The starting design was a 69-residue helical minibinder set against a bacterial alanine dehydrogenase, with its third and fourth helices forming most of the interface. All structures and effects on binding described here came from structure prediction, not laboratory measurement.

Target sequence: MSEVAGRMAVQIGAHFLTKQGGGSGVLLGGVPGVPKGKVTIIGGGVVGTHAARIALGLGAHVTILDISAKRLSELEDLFGHQIQTLMSNSFNIAESVKEADVVIGAVLIPGAKAPKLVTDEMVSKMRSGSVIVDVAVDQGGVVATADRVTTHDEPVYEKHGVLHYAVATSQVLLPVHQLLPLQM

Starting binder sequence: DLASIEEARKMSDEELFIYAYNRFMEIYENGEKVTEYDEDLAIIAFDRALSKGNLKEMHILFSLFLKIS

Here is the predicted structure of the unmutated complex.
């Protein structure tokens, strides 16, 4: 199930990175003579693993961070030299986030809030027009500036020149007639 | 009574959104488990909403699918 969430998170990041989406206009896969975009994934669980697969499929440079050395070894076995794996510490997070065009918060801790691994200061050093997608913000999220749930009418907001898409898994559902066009 | 994945791909933008939304709401309301079919449907409907720039439908589908998975 989280496999689809990882896919969608990367696709959302790529969308908002376009000029039409409000981003810098970086193409994750690049074109000949133009650098590939950089995707930083915080968390090497199921969501993060599938986010990495999709981001690599789009042709991006991918860095994935996790606190488990065993998990990092498994990711290297799975993706080989296609990705960079790093231990999730403040230095590696700060450097990876600074260089990223898309940051994906993919830490889901059952029954607990995730720590704020990406600080406000780290976000302030990202390039303008970069994108953050933080999955399961109602479970804490990992990005300090991704501290509110986006709405149906305002799915993204900006902080420090960086676009934020923060997704809640406990969002209140609306009756279907309020979501459809009036002519429906 | 579910449309095949191939039939879903042929639906209009509006039909696909309504179909996917109703299916995911049914899963939510009945406490059903998400199947591989539902995952494939989610990808199709989400990709269509995003490619059309319909951010409202994109957000609704993603939020609902996360809630049922």
């Amino acid at each position: 199930m989280s496999e689809v969430a990882g896919r969608m998170a990367v696709q959302i990041g790529a969308h908002f990175l376009t000029k039409q989406g409000g981003g810098s206009g970086v193409l994750l896969g690049g074109v000949p003579g133009v650098p590939k975009g950089k995707v930083t994934i915080i968390g090497g669980g199921v969501v993060g693993t599938h986010a990495a697969r999709i981001a690599l499929g789009l042709g991006a440079h991918v860095t994935i961070l996790d606190i488990s050395a065993k998990r990092l070894s498994e990711l290297e076995d799975l993706f080989g030299h296609q990705i960079q794996t790093l231990m999730s510490n403040s230095f590696n997070i700060a450097e990876s986030v600074k260089e990223a065009d898309v940051v994906i918060g993919a830490v889901l801790i059952p029954g607990a809030k995730a720590p704020k691994l990406v600080t406000d200061e780290m976000v302030s050093k990202m390039r303008s027009g970069s994108v953050i997608v933080d999955v399961a913000v109602d479970q804490g999220g990992v990005v300090a500036t991704a501290d509110r749930v986006t709405t149906h009418d305002e799915p993204v907001y900006e902080k420090h020149g960086v676009l934020h898409y923060a997704v809640a898994t406990s969002q209140v559902l609306l009756p279907v007639h309020q979501l459809l066009p009036l002519q429906m | 009574d579910l449309a095949s994945i191939e039939e879903a791909r042929k639906m209009s933008d509006e039909e696909l959104f309504i179909y996917a939304y109703n299916r995911f709401m049914e899963i939510y309301e009945n406490g059903e488990k998400v199947t591989e079919y539902d995952e494939d449907l989610a990808i199709i409907a989400f990709d269509r909403a995003l490619s059309k720039g319909n951010l409202k439908e994109m957000h609704i589908l993603f939020s609902l699918f996360l809630k049922i998975s």

The binder's third helix lay along the target helix running from Glu3 to Phe16. Its fourth helix reached from that surface to the target's strand residues Tyr165 and Val167 and the loop around His152. The second helix covered an edge of the site, near target Leu173, Leu179 and Leu180.

Against this target, the I43Y variant was predicted to be about as good a binder as the starting design, which remained the baseline. Binder Ile43, on the third helix, rested against target Val4 and Arg7. Tyrosine kept both contacts and added a hydrogen bond to that arginine, so there seemed to be room for a ring, though the extra bond brought no evident benefit.

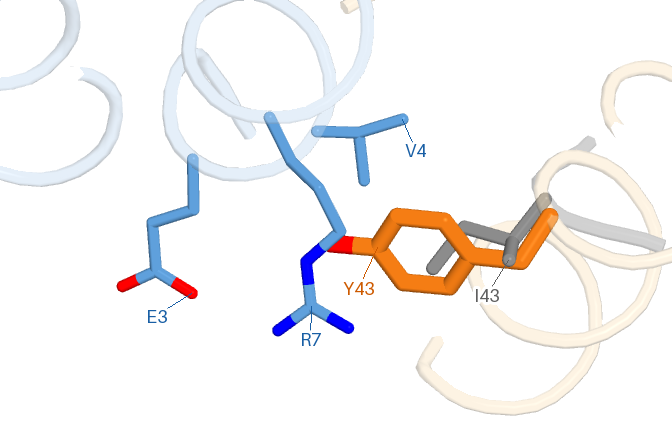
I43Y, with the old side chain in gray, the new one in orange, and target Glu3, Val4 and Arg7 in blue. The close-ups each come from a single predicted structure, whose polar contacts are dashed; the description keeps to bonds found in a majority of the models.

F17E+L66A was evaluated next and gave a looser predicted binder than the baseline. On the second helix, glutamate gave up the phenylalanine's contact with target Leu180. On the fourth, alanine touched target Met1 where leucine had reached Val167. Binder Leu50 gained a contact with target Ile12, but two large hydrophobic side chains were gone, and either loss could have been responsible.

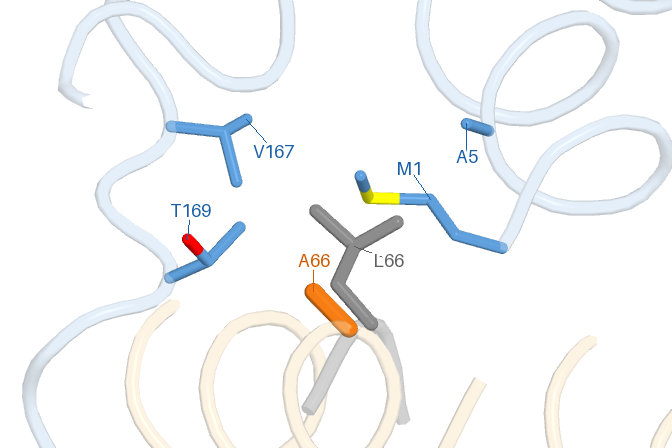
L66A beside target Met1, Ala5, Val167 and Thr169.

Following F65W, the target was predicted to be bound better, and this variant became the baseline. Binder Phe65, on the fourth helix, had touched only target Val4. The larger tryptophan also reached target Ser2 and Met8 and hydrogen-bonded to the serine. That wider coverage probably outweighed two losses at target Met1: the hydrogen bond from binder Glu39 to its backbone, and the contact from binder Ser69.

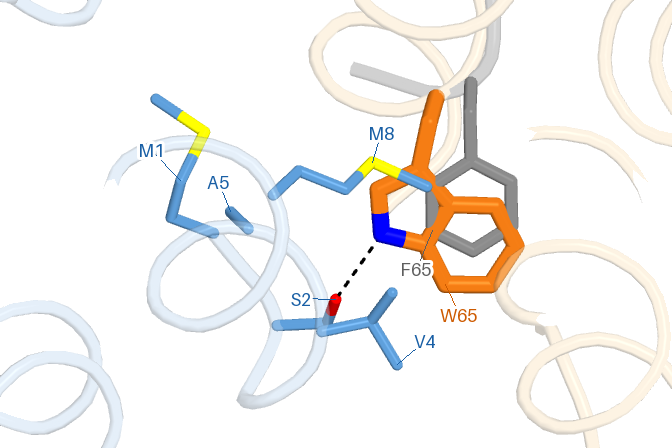
F65W among target Met1, Ser2, Val4, Ala5 and Met8.

I43V+D47K rendered the binder less potent than the baseline in the prediction. On the third helix, the shorter valine left target Val4 and Arg7 for Met8. Binder Asp47 had formed a salt bridge with target Arg7 and a hydrogen bond with Gln11, whereas lysine only grazed the glutamine. A positive charge near arginine was a plausible cost, but could not be separated from the altered packing.

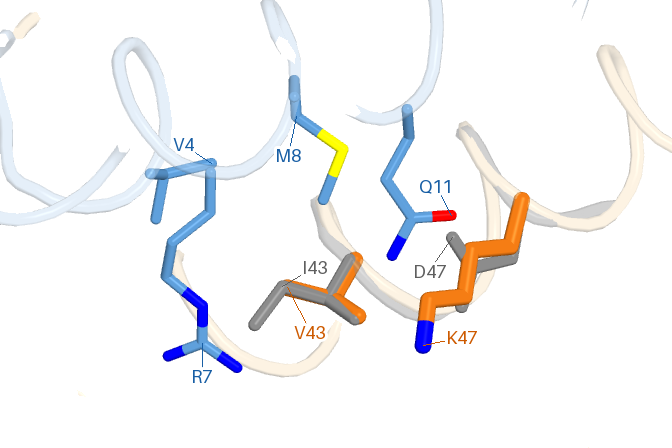
I43V+D47K facing target Val4, Arg7, Met8 and Gln11.

The I44T+F46M variant was computed to bind more tightly than the baseline, and both third-helix mutations were carried forward. Position 44 had no lasting target contact before or after. Binder Phe46 had touched target Met8, Gln11 and Ile12, of which methionine kept only Met8. Meanwhile binder Leu50, His59 and Ser69 gained contacts with target Ile12, Val167 and Met1, respectively. Binder Asp47 and Trp65 lost their hydrogen bonds to target Gln11 and Ser2, and binder Met58 left target Phe16. Flexible methionine may have let the helices settle differently, but these mixed changes did not clearly explain the gain or assign it to either mutation.

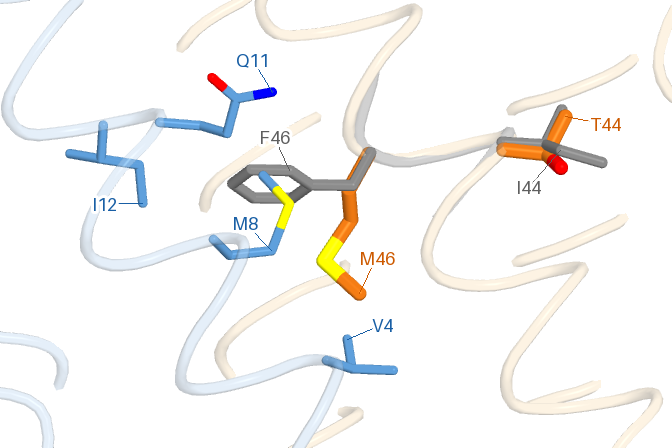
I44T+F46M with target Val4, Met8, Gln11 and Ile12.

As a partner for the target, the F62E+K67Y variant was predicted to be far worse than the baseline. On the fourth helix, binder Phe62 had nestled among target Ala5, Met8, Ile12 and Tyr165, while binder Lys67 lay against target Thr169 and Leu173. The variant could not be placed reliably, leaving its contacts unknown. Burying a carboxylate in that hydrophobic pocket would probably be costly, although the tyrosine may also have contributed.

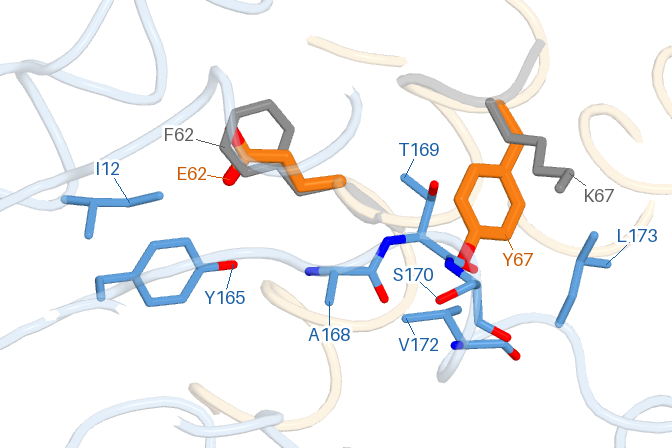
F62E+K67Y overlaid on the earlier design's pose, near target Ile12, Tyr165, Thr169 and Leu173.

When F62I was evaluated alone, the result was a far looser predicted binder than the baseline. Isoleucine touched target Met8 and Val167 but lost the ring's contacts with Ala5, Ile12 and Tyr165. Binder Met46 picked up target Val4, and binder His59 lost target Val167. Hydrophobicity alone appeared insufficient here, suggesting that the pocket needed the reach and flat face of phenylalanine.

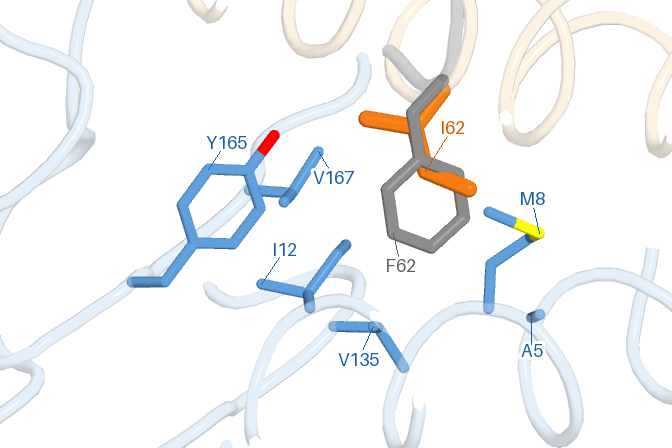
F62I among target Ala5, Met8, Ile12, Val135, Tyr165 and Val167.

After H59R, modelled binding to the target was far worse than the baseline's. Binder His59, on the fourth helix, had fitted between the target's loop residues Thr150, Thr151, His152 and Pro155 and its strand residues Tyr165 and Val167, hydrogen-bonding to the tyrosine. Arginine made hydrogen bonds to target Thr150 but let go of Pro155 and the strand, while binder Met58 shifted from target Tyr165 to Met8. The compact ring apparently bridged loop and strand in a way the long, charged chain could not.

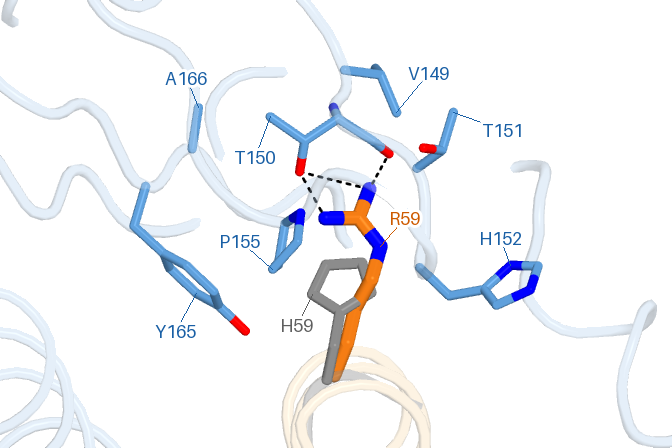
H59R beside target Thr150, Thr151, His152, Pro155 and Tyr165.

E39T+S69Y left the binder with lower predicted potency than the baseline. Binder Glu39, on the third helix, had touched target Met1 and Val4 and, in this baseline, again hydrogen-bonded to the Met1 backbone. Threonine merely brushed target Glu3 and Val4. At the binder's terminus, tyrosine touched target Met1 just as serine had. Binder Met46 and Met58 gained target Val4 and Met8, respectively. The shortened reach at position 39 was a possible cause, though it was not isolated.

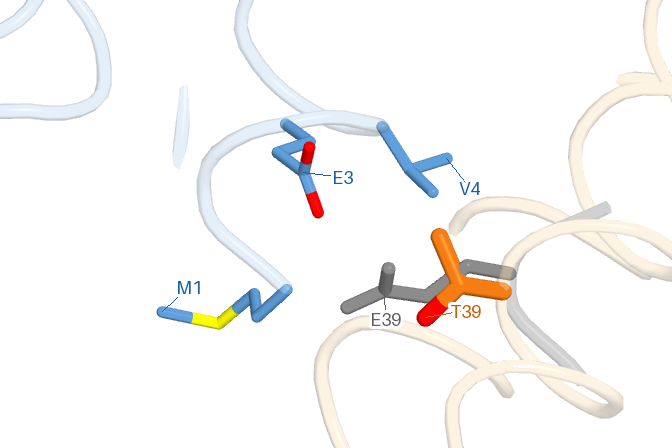
E39T next to target Met1, Glu3 and Val4.

The F62E+K67W variant was predicted to bind far less tightly than the baseline. No dependable arrangement emerged to show what replaced binder Phe62 in its pocket, or binder Lys67 against target Thr169 and Leu173. Glutamate at position 62 had now fared badly with two different partners. Together with F62I, this pointed to removal of the phenylalanine, without clearing the aromatic residues at position 67.

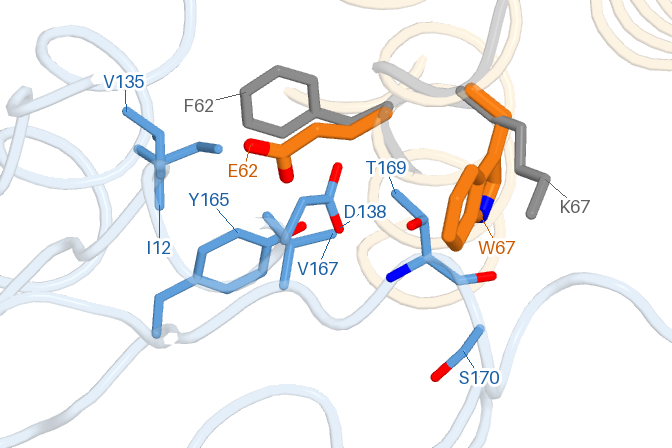
F62E+K67W overlaid on the earlier design's pose, near target Ile12, Val135, Tyr165, Val167 and Thr169.

Toward the target, the D47F variant was a worse binder than the baseline in the prediction. By this stage binder Asp47 only skimmed target Met8 and Gln11, and phenylalanine made firmer contact with the glutamine. The contacts alone did not explain the decline, though a bulky nonpolar ring may have been poorly suited to this polar neighbor.

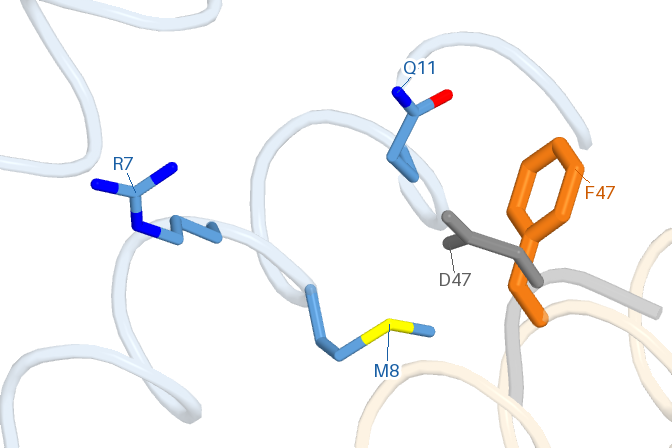
D47F facing target Arg7, Met8 and Gln11.

Evaluation of Y28I+H59Y gave a far looser modelled binder than the baseline. On the second helix, isoleucine lost the contact that binder Tyr28 had made with target Leu173, and binder Lys67 lost that leucine too. Tyrosine at position 59 hydrogen-bonded to target Thr150, Tyr165 and Ala168 but no longer packed against Tyr165, which binder Met58 also left for target Met8. As with arginine, new hydrogen bonds seemed a poor substitute for histidine's fit, although the loss at position 28 may have shared the blame.

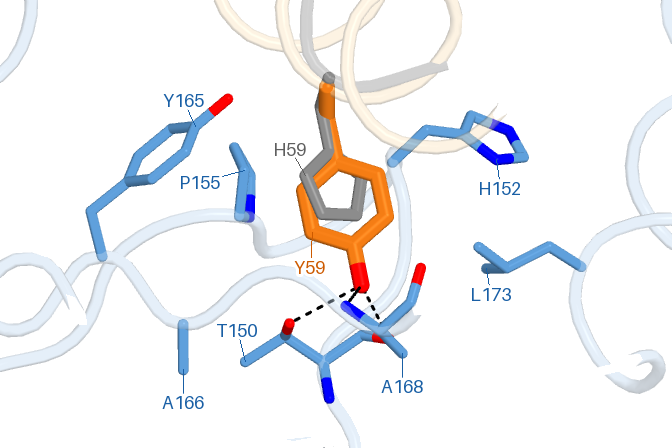
H59Y among target Thr150, His152, Pro155, Tyr165 and Ala168.

With I43Y+D47Q, the target was expected to be bound about as well as by the baseline, which stayed in place. Tyrosine kept target Arg7, exchanged Val4 for Met8 and hydrogen-bonded to Gln11. Glutamine, like the aspartate before it, made only glancing contact with target Met8 and Gln11, and binder Leu50 gained target Met8. This agreed with the neutral result for I43Y alone and suggested that position 47 did not need a negative charge.

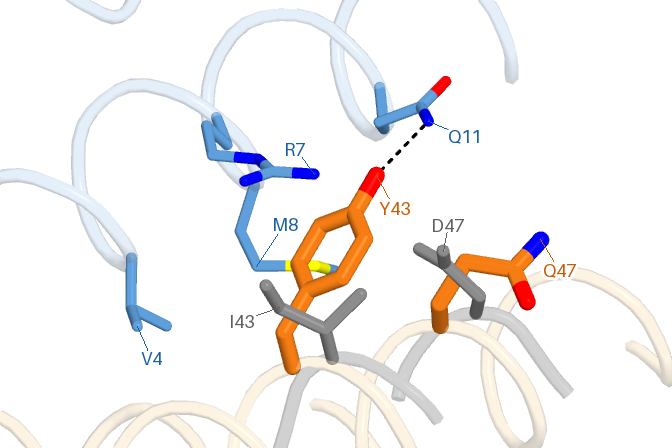
I43Y+D47Q alongside target Val4, Arg7, Met8 and Gln11.

E29L+K67E made the binder less potent than the baseline, as computed. Position 29, on the second helix, had no persistent target contact with either side chain. Glutamate at position 67 stayed on target Thr169 and added a hydrogen bond there, but lost target Leu173, as did binder Tyr28. Lysine's longer hydrocarbon stem may have helped cover that leucine, though an indirect effect of E29L remained possible.

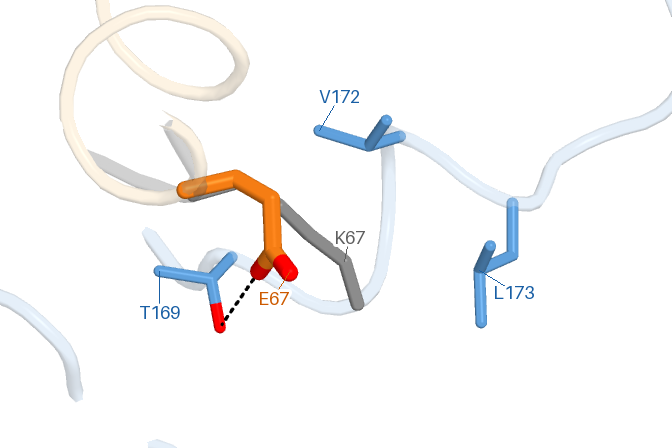
K67E near target Thr169, Val172 and Leu173.

The D47S+L55I variant bound more tightly than the baseline in the prediction and replaced it, adding both mutations to those already kept. Serine formed a hydrogen bond with target Gln11, which aspartate had scarcely reached. On the fourth helix, isoleucine retained leucine's contacts with target His15 and Phe16 and added Pro155, linking the target's helix and loop. The small polar group, the differently branched hydrophobic chain or both could have supplied the gain.

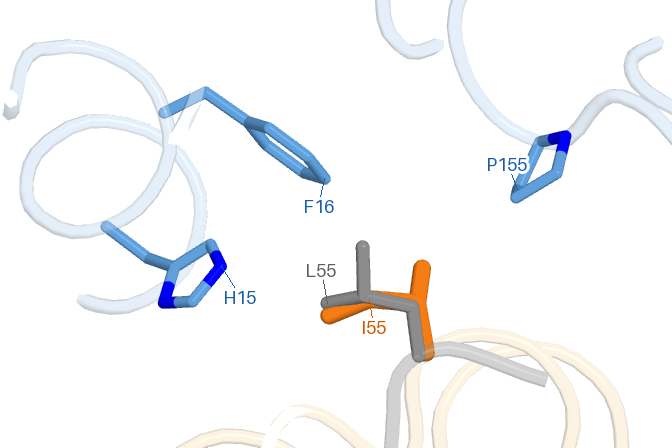
L55I with target His15, Phe16 and Pro155.

For this target, the L50D+E57N variant was predicted to be a far worse binder than the new baseline. Binder Leu50, on the third helix, had lain across target Gln11, Ile12 and His15, and aspartate replaced that packing with a hydrogen bond to the histidine. Position 57, on the fourth helix, made no stable target contact either way, so the charge at position 50 was the likelier cause. New contacts from binder Met46, Met58 and His59 to target Val4, Met8 and Gln171, respectively, did not compensate.

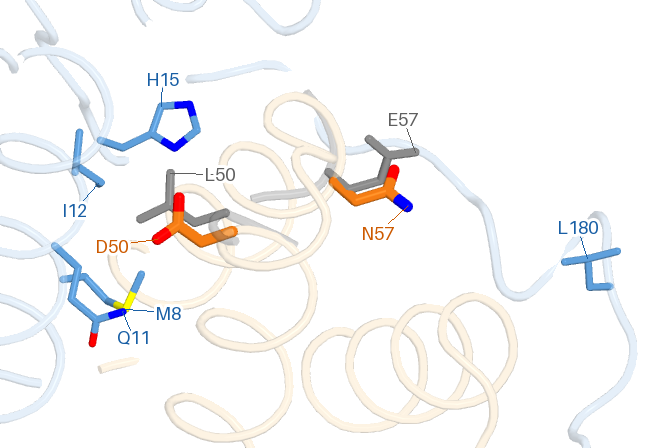
L50D+E57N with target Met8, Gln11, Ile12, His15 and Leu180.

On evaluation, I43Q+L50Y yielded a far looser predicted binder than the baseline. Glutamine only grazed target Val4 and Arg7, where isoleucine had packed, and tyrosine kept target Gln11 and His15 but lost Ile12. Binder Glu39, Ser47 and Ile55 lost interactions with target Val4, Gln11 and Phe16, respectively, although binder Met58 gained target Met8 and binder Trp65 bonded to target Ser2. Both replacements of binder Leu50 had given up target Ile12, suggesting that leucine's fit mattered, but neither was tested alone.

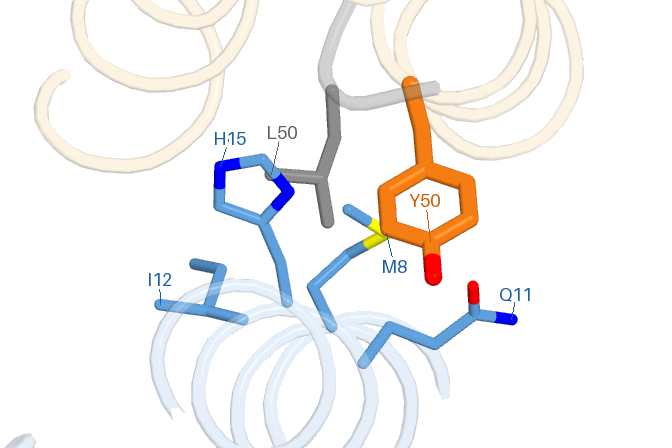
L50Y beside target Met8, Gln11, Ile12 and His15.

Following H59K+K67T, the target was predicted to be bound far worse than by the baseline. Lysine at position 59 hydrogen-bonded to target Thr150 and still touched Pro155 and Tyr165, but lost His152, Val167 and the hydrogen bond to Tyr165. Threonine at position 67 touched target Val172 instead of Leu173. The effects could not be separated, but the result matched the other replacements of binder His59.

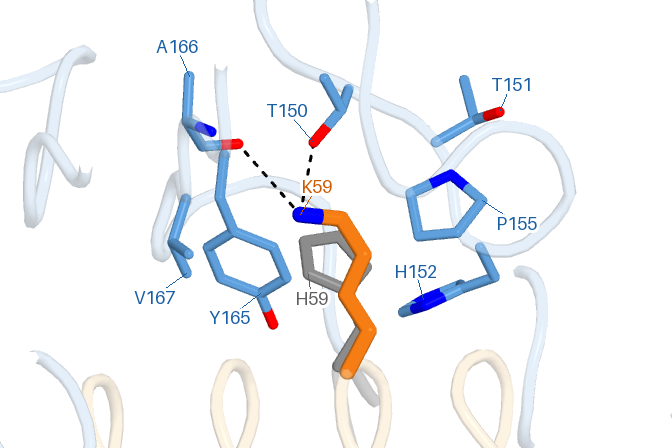
H59K among target Thr150, His152, Pro155, Tyr165 and Val167.

The best design overall carried I44T+F46M+D47S+L55I+F65W. It was predicted to bind far better than the starting design, and its interface was modelled with confidence.

Final binder sequence: DLASIEEARKMSDEELFIYAYNRFMEIYENGEKVTEYDEDLAITAMSRALSKGNIKEMHILFSLWLKIS

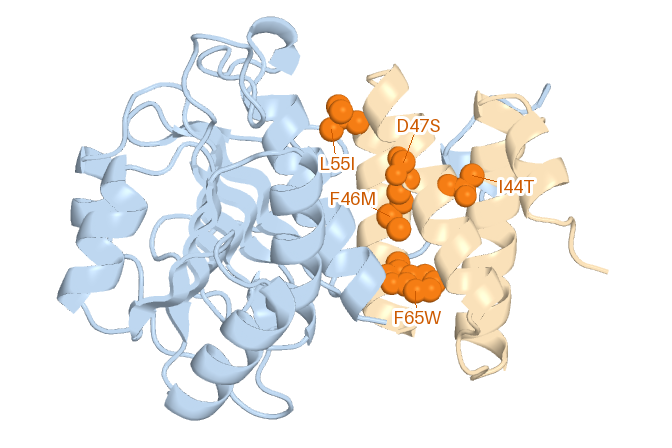
The whole final complex, with the target in pale blue, the binder in pale orange and the side chains that differ from the start as orange spheres.

The predictions favored a binder anchored by two fourth-helix residues: Phe62, filling the hydrophobic pocket between the target's helix and strand, and His59, bridging the target's Thr150 loop and Tyr165. A single substitution at either was enough for a large loss in predicted binding. They also favored tryptophan at binder position 65, over target Met1 and Val4. On the weaker evidence of paired mutations, they preferred binder Met46, Leu50 and Ile55 as hydrophobic cover along the target helix, a small polar Ser47 facing target Gln11, and retention of binder Glu39, Leu66 and Lys67. Binder Thr44 came along without a direct contact, and position 43 accepted isoleucine or tyrosine.

The predictions disfavored variants with acidic residues at binder positions 50 or 62, tyrosine at 50, isoleucine at 62, longer or larger side chains at 59, and lysine or phenylalanine at 47, as well as those that lost contact with target Leu173. In general, they rewarded close, well-shaped packing, and extra hydrogen bonds did not rescue designs that had lost it at the anchors.